# Nanobody design against Blautia Prp

A tryptophan on a helix lies at the heart of this site on the ribosomal processing cysteine protease Prp from Blautia. Around it are a proline, a valine and a methionine, along with several aspartates and an arginine. The structures and binding effects described here all come from computer models, and none is an experimental measurement.

Target sequence: MTSITLQPDKIVFDGHAGKPEVCHGLSAISQMAAGYLAEKKDSRLNIQSGHLEISDLPGDFWGTDLGQAMVMALCDIADQYPEYVKIRR

Starting nanobody (VHH): QVQLQESGGGLVQAGGSLRLSCAASGRGFEDYVMGWYRQAPGKERELVATIRSSGSTDYADSVRGRFTIARDNAKNTVYLQMNSLNPEDTAVYYCNALDPSRESRVIPQYWGQGTQVTVSS

The predicted pose of the binder on its target:
């Protein structure tokens, strides 16, 4: 199971989902956001096996198109695969 | 539902100061990320400052050191103290609230109607 924590200043992906298509979907979303935020917005990344943390999010992040689209996509995956993905806020 | 009402805008000479206020109605103000944005004629709306529920703040580079955002959870109000104003600060200033704690597919976002700030040289 992957636990996803959404907070005003950080995003955490913790654990492996245990289903390949879910892992690939989460990885696509998380890497897209992580790469952009680290390069363009000075967010910090902490990457370990089965753990990705994106911290120092821009203050407006959750109101941007990227932040909104990300939440929608993560919620859709969690709704479709509730045994593999849980979102915490 | 949250409604935001800005006040405190006006005409001020360069070097002067203004304090903007934004009163929020509804529950949950203490959980919001509050922000101020501005939009000058012919320009895109830009972020000026944010203050998180934790009290931590962020500022645009153009206003850092001159502007201060603060919140008063007891009054459901966020403030923007603007010092050392220059003509480039002339814009409509908008209050913004984000509710990231709400379990929703779309993070709720609310806007005020804006207040005009005009800085004359």
């Amino acid at each position: 199971m992957t636990s996803i924590t959404l907070q005003p200043d950080k995003i955490v992906f913790d654990g492996h989902a245990g289903k390949p298509e879910v892992c690939h979907g989460l990885s696509a979303i998380s890497q897209m956001a992580a790469g952009y935020l680290a390069e363009k917005k000075d967010s910090r990344l902490n990457i370990q096996s089965g753990h990705l943390e994106i911290s120092d999010l821009p203050g407006d992040f959750w109101g941007t198109d990227l932040g909104q689209a990300m939440v929608m996509a993560l919620c859709d995956i969690a709704d479709q695969y509730p045994e593999y993905v849980k979102i915490r806020r | 539902q949250v409604q935001l009402q800005e006040s405190g805008g006006g005409l001020v000479q360069a070097g002067g100061s203004l304090r903007l206020s934004c009163a929020a109605s509804g529950r949950g103000f203490e959980d919001y990320v509050m922000g101020w944005y501005r939009q000058a004629p012919g320009k895109e709306r830009e972020l000026v400052a944010t203050i998180r529920s934790s009290g931590s703040t962020d500022y645009a580079d153009s206003v850092r050191g001159r502007f201060t955002i603060a919140r008063d959870n007891a009054k459901n109000t966020v403030y923007l103290q603007m010092n050392s104003l220059n003509p480039e600060d002339t814009a409509v200033y908008y209050c913004n609230a984000l509710d990231p704690s709400r379990e929703s597919r779309v993070i709720p976002q609310y806007w005020g109607q804006g207040t005009q700030v005009t800085v004359s040289s």

Residues are numbered sequentially along each chain, not by an antibody scheme. At the start, the binder's CDR3 rests Leu98, Pro100 and Ile107 against target Trp62 and also reaches target Met72, Asp76 and Arg89. CDR1 touches target Pro8, while CDR2 and framework Leu47 meet the target loop from Leu57 to Asp60. Every substitution is in the binder, and each variant is made from and compared with the working design, the best one so far.

Variant 1. R105K exchanges one positive side chain for another in CDR3, where Arg105 forms a salt bridge with target Asp76. The score is essentially unchanged. Lysine keeps the bridge and also lies against target Cys75, which suggests that either cation can serve here. The working design keeps Arg105.

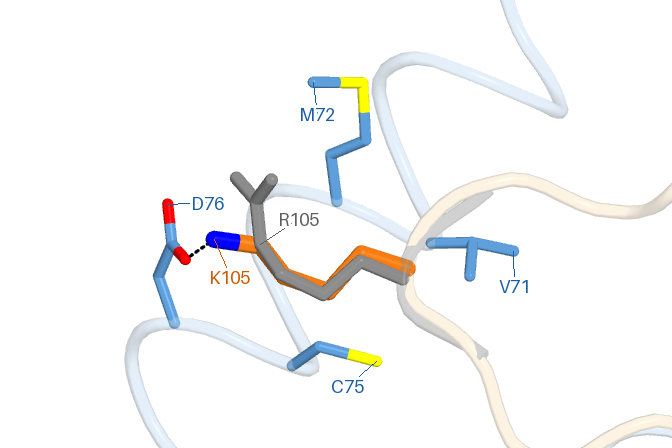
R105K beside target Val71, Met72, Cys75 and Asp76, with the old side chain in gray, the new one in orange and the target's residues in blue. Only one of the repeated predictions is pictured each time, with dashes for its possible hydrogen bonds; the text counts only contacts that most of the models share.

Variant 2. V33I enlarges the CDR1 valine that touches target Pro8, and S104R replaces a CDR3 serine whose backbone hydrogen-bonds to target Arg89. The pair is predicted to diminish binding and is dropped. The nanobody has no reliable placement on the target. A new positive charge near Arg89 may be unfavorable, but this variant does not separate the two substitutions.

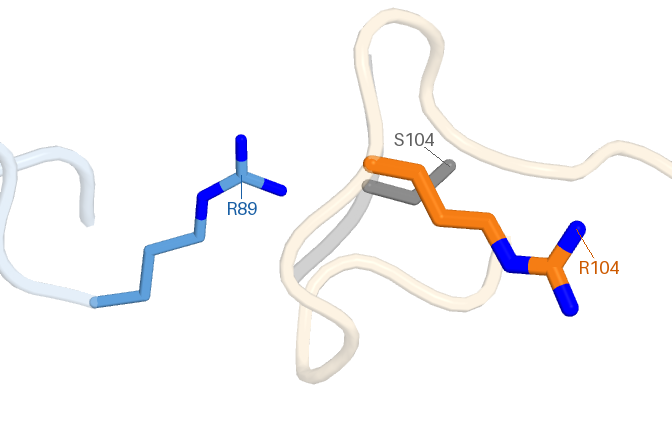
S104R with target Arg89.

Variant 3. L98T, S104D and R105L all alter CDR3. Leu98 sits against target Trp62 and Gly63, the Ser104 backbone bonds to target Arg89, and Arg105 pairs with target Asp76. By the score, this variant is inferior. Its binding geometry is uncertain, though threonine offers the tryptophan less nonpolar surface and leucine cannot form a salt bridge, so either loss could contribute.

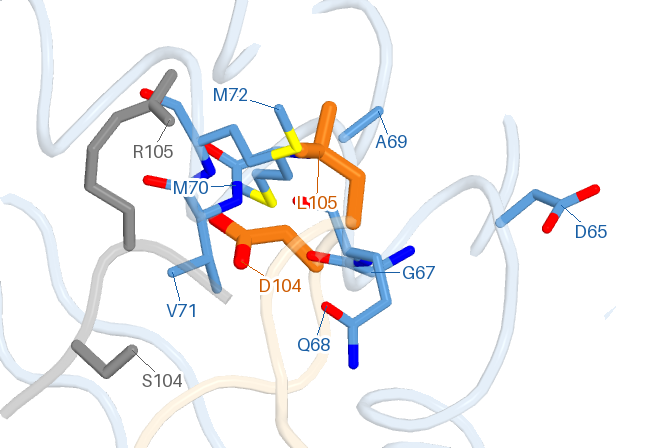
R105L and S104D laid onto the working design's pose, with target Asp65 and the stretch from Gly67 to Met72.

Variant 4. T50P changes the CDR2 threonine that contacts target Gly59, L98N changes the leucine on target Trp62 and Gly63, and R102N changes an arginine whose backbone bonds to target Arg89. Together they diminish predicted binding, and no dependable pose emerges. Proline may disturb the strand at position 50, and polar asparagine is a poor match for a hydrophobic patch, but the cause cannot be assigned.

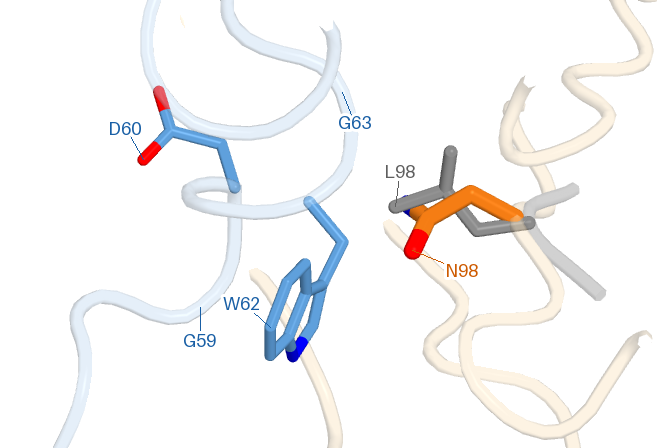
L98N near target Gly59, Asp60, Trp62 and Gly63.

Variant 5. S104I puts a branched hydrophobic residue in place of the serine that bonds through its backbone to target Arg89. The result is inferior by the score, and its contacts cannot be read with confidence. Branching close to the main chain restricts backbone shape, so isoleucine may disfavor the conformation that makes this bond.

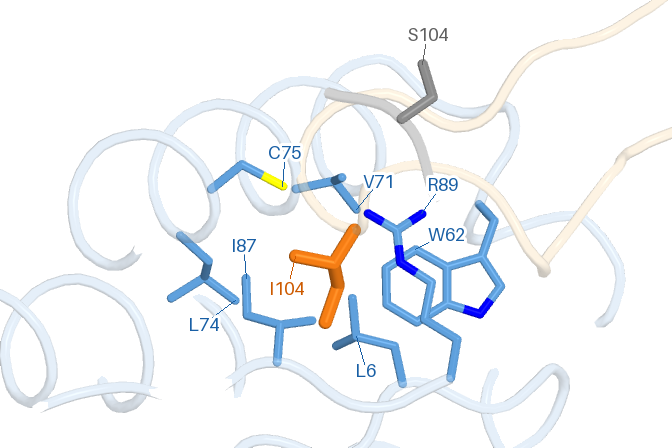
S104I laid onto the working design's pose, among target Leu6, Trp62, Val71, Leu74, Cys75, Ile87 and Arg89.

Variant 6. S104R is made alone, at the same backbone contact with target Arg89. It is predicted to diminish binding, and the complex is poorly defined. Arginine is therefore unfavorable in this background even without V33I. One plausible reason is crowding of positive charge, since it joins the binder's Arg102 and Arg105 in a loop that must approach a target arginine.

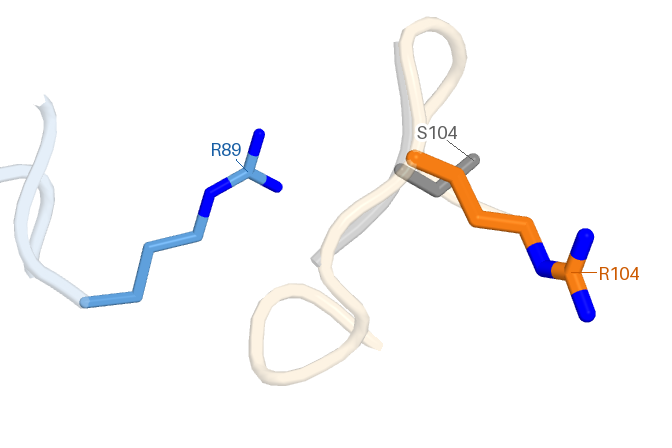
The single substitution S104R and target Arg89.

Variant 7. D58W brings a large aromatic ring to CDR2, where Asp58 hydrogen-bonds to the backbone of target Gly59. The score marks it as inferior, so the starting sequence remains the working design. The model finds no convincing placement. Loss of the carboxylate, the added bulk, or both could be responsible.

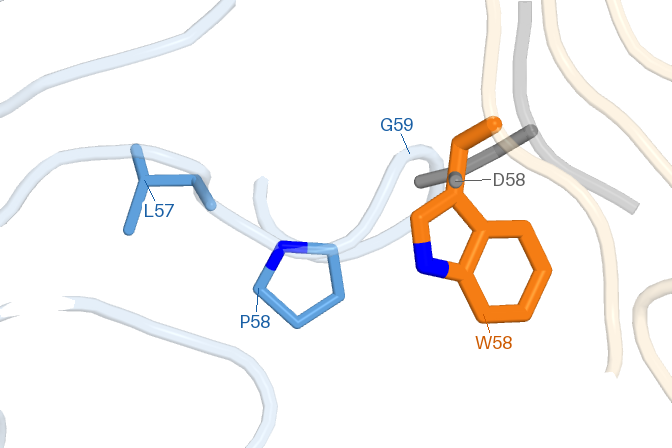
D58W beside target Leu57, Pro58 and Gly59.

Variant 8. E103D shortens by one methylene a CDR3 glutamate that only grazes target Arg89. This substitution is predicted to boost binding, and it enters the working design. Asp103 forms a salt bridge with Arg89. Because the charge is the same, the gain probably comes from geometry, with the shorter side chain holding its carboxylate where the arginine can meet it.

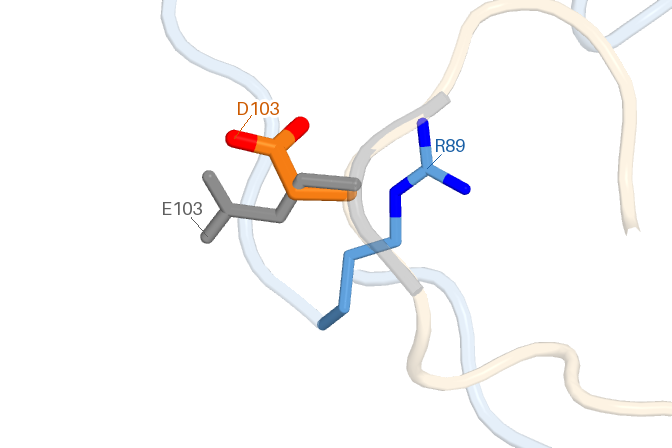
E103D with target Arg89.

Variant 9. D103W replaces the aspartate paired with target Arg89. I107V trims an isoleucine that contacts target Trp62 and Val71 and bonds through its backbone to target Gln68. The variant is far inferior by the score and has no trustworthy pose. It removes both a charged partner and some hydrophobic bulk, and either could account for the drop.

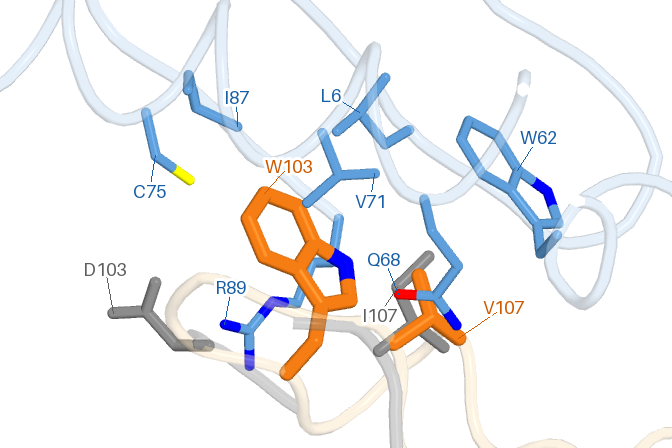
D103W and I107V with target Leu6, Trp62, Gln68, Val71, Cys75, Ile87 and Arg89.

Variant 10. D58Y replaces the aspartate bonded to target Gly59, while R105Q replaces an arginine that now lies along target Met72 and Cys75 as well as pairing with Asp76. Predicted binding is greatly diminished. The new contacts are uncertain, but neutral glutamine cannot keep the salt bridge, and tyrosine may give up the hydrogen bond to Gly59. Neither is kept.

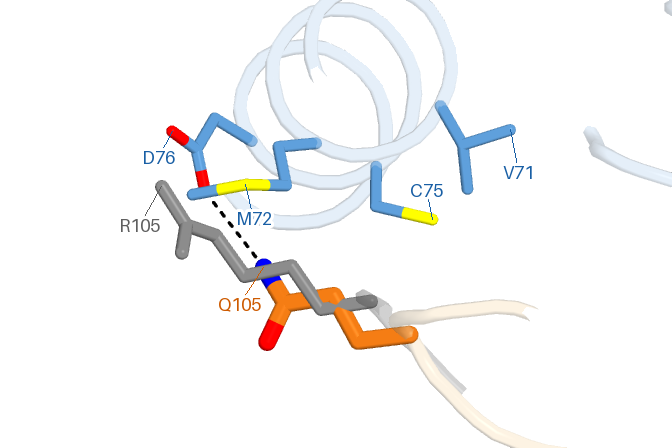
R105Q near target Val71, Met72, Cys75 and Asp76.

Variant 11. S56R changes a CDR2 serine with no consistent target contact, and P100L changes the CDR3 proline that rests on target Pro8 and Trp62. The pair is superior by the score, and both are carried forward. Binder Arg56 reaches target Asp56 to form a salt bridge, while Leu100 keeps the proline's contacts and adds target Leu6 and Gln7. The added charge pair and the fuller packing are both plausible sources of the gain.

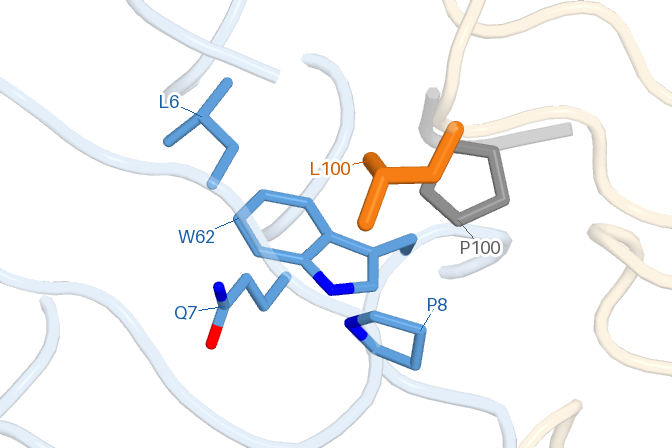
P100L with target Leu6, Gln7, Pro8 and Trp62.

Variant 12. V33I and S104R are applied to this new working design, in which Val33 still touches target Pro8 and the Ser104 backbone still bonds to target Arg89. They are predicted to diminish binding sharply, and the nanobody cannot be placed reliably. Binder Arg102 and Arg105 remain, so charge crowding is again a possible reason.

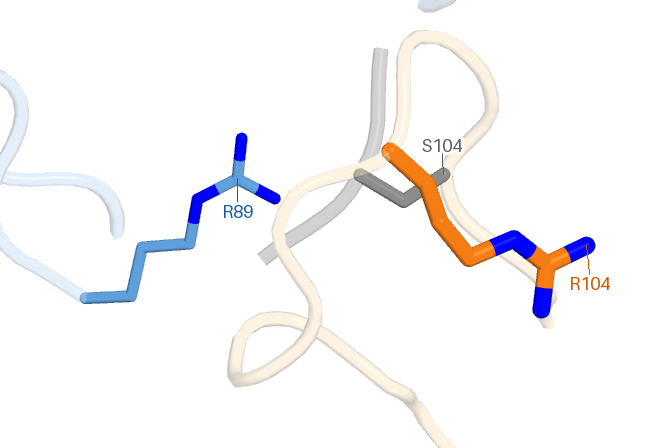
S104R in CDR3, shown with target Arg89.

Variant 13. V33I, R102E and S104R are combined, changing the valine on target Pro8 and both residues whose backbones bond to target Arg89. By the score this variant is superior, and it becomes the working design. All three positions keep their contacts, and the salt bridge from binder Asp103 to Arg89, absent from the preceding working design's model, returns. Only R102E distinguishes this from variant 12, so it accounts for the reversal. Glutamate likely offsets the charge added by Arg104, though whether Ile33 or Arg104 adds anything itself is unknown.

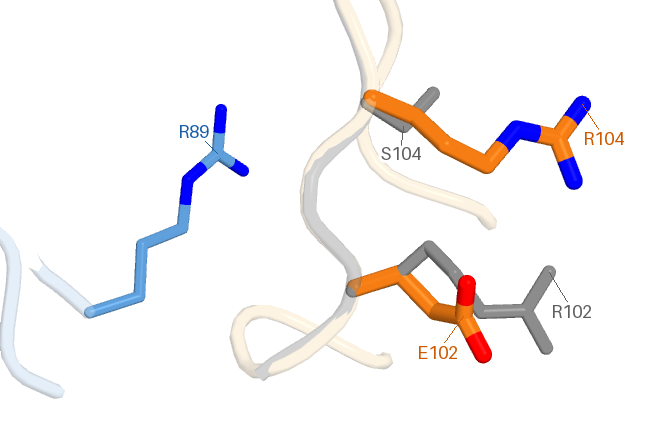
S104R and R102E with target Arg89.

Variant 14. E102D shortens the glutamate whose backbone bonds to target Arg89, and V106P replaces the valine lying on target Met72. A large fall in predicted binding follows. Asp102 keeps the backbone bond, but Pro106 leaves Met72 and only brushes target Gln68. Binder Asp103 loses its bridge to Arg89, while Arg105 gains one to target Asp79. This suggests a shift in the loop, perhaps imposed by proline, that the new bridge does not repay.

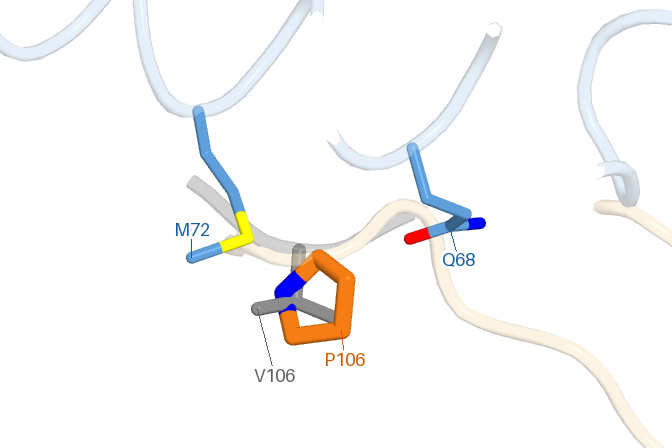
V106P near target Gln68 and Met72.

Variant 15. R56S and D103E restore the starting residues at the salt bridges to target Asp56 and Arg89, and D58Y replaces the aspartate bonded to target Gly59. The combination is inferior by the score. Both bridges disappear, as does one between binder Arg52 and target Asp9. Tyr58 lies against target Pro58 and Gly59 without the hydrogen bond, and that packing apparently cannot make up for the lost polar contacts.

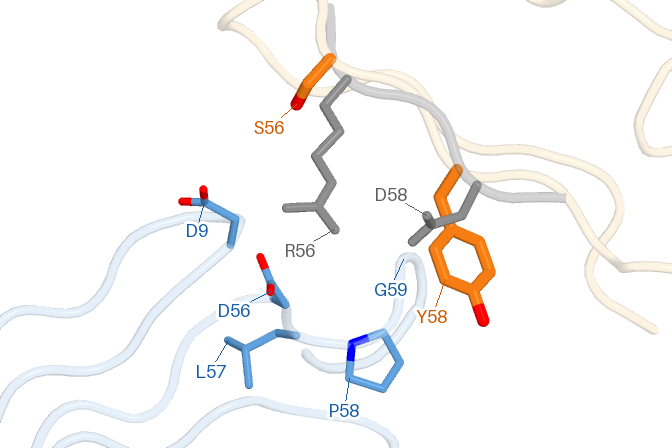
D58Y and R56S with target Asp9, Asp56, Leu57, Pro58 and Gly59.

Variant 16. L98Y enlarges the leucine against target Trp62 and Gly63, and Q109P replaces a CDR3 glutamine in marginal contact with Gly63. The two are predicted to diminish binding greatly, and no clear pose results. Tyrosine may be too large for the space, or proline may distort the base of the loop.

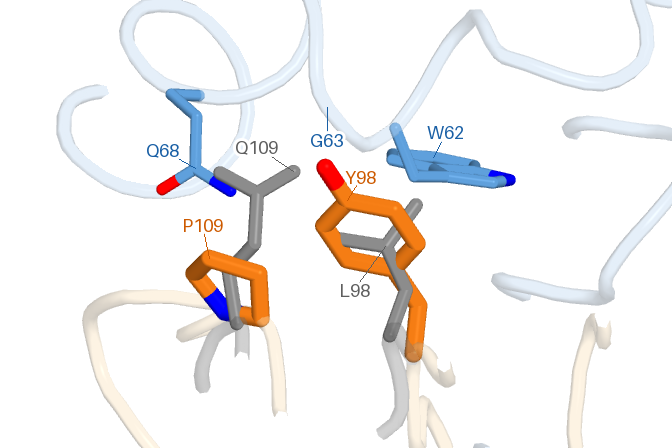
L98Y and Q109P with target Trp62, Gly63 and Gln68.

The best design overall is variant 13, which carries V33I, S56R, P100L, R102E, E103D and S104R. It is far superior to the start by the score, and its interface is predicted with moderate confidence.

Final sequence: QVQLQESGGGLVQAGGSLRLSCAASGRGFEDYIMGWYRQAPGKERELVATIRSSGRTDYADSVRGRFTIARDNAKNTVYLQMNSLNPEDTAVYYCNALDLSEDRRVIPQYWGQGTQVTVSS

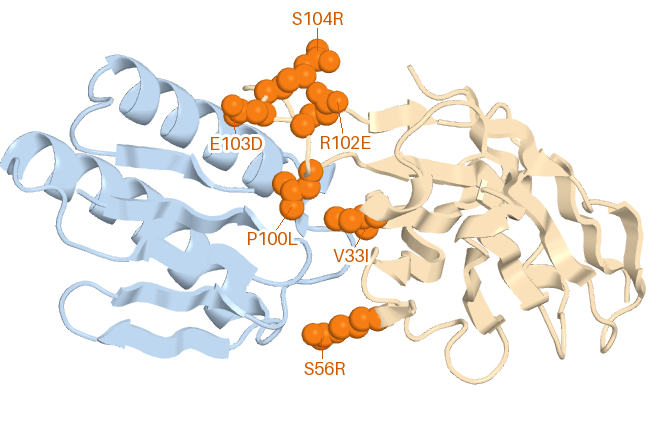
The whole final complex, with the target in pale blue, the binder in pale orange and the side chains that differ from the start as orange spheres.

Against this target, the predictions favor aliphatic side chains around target Trp62, supplied by binder Leu98, Leu100 and Ile107, with Val106 on target Met72 and valine or isoleucine at 33 on target Pro8. Around that core they favor matched charges: binder Arg52 for target Asp9, Arg56 for target Asp56, arginine or lysine at 105 for target Asp76, and aspartate in preference to glutamate at 103 for target Arg89. Binder positions 102 and 104 hold Arg89 through the backbone, yet their side chains matter, as Arg104 fares well only alongside Glu102.

The predictions disfavor a cluster of arginines facing target Arg89, isoleucine at binder position 104, and an aromatic residue in place of binder Asp58. Replacing Leu98 or introducing proline at 50, 106 or 109 also looks unfavorable, although that evidence comes only from variants with several substitutions.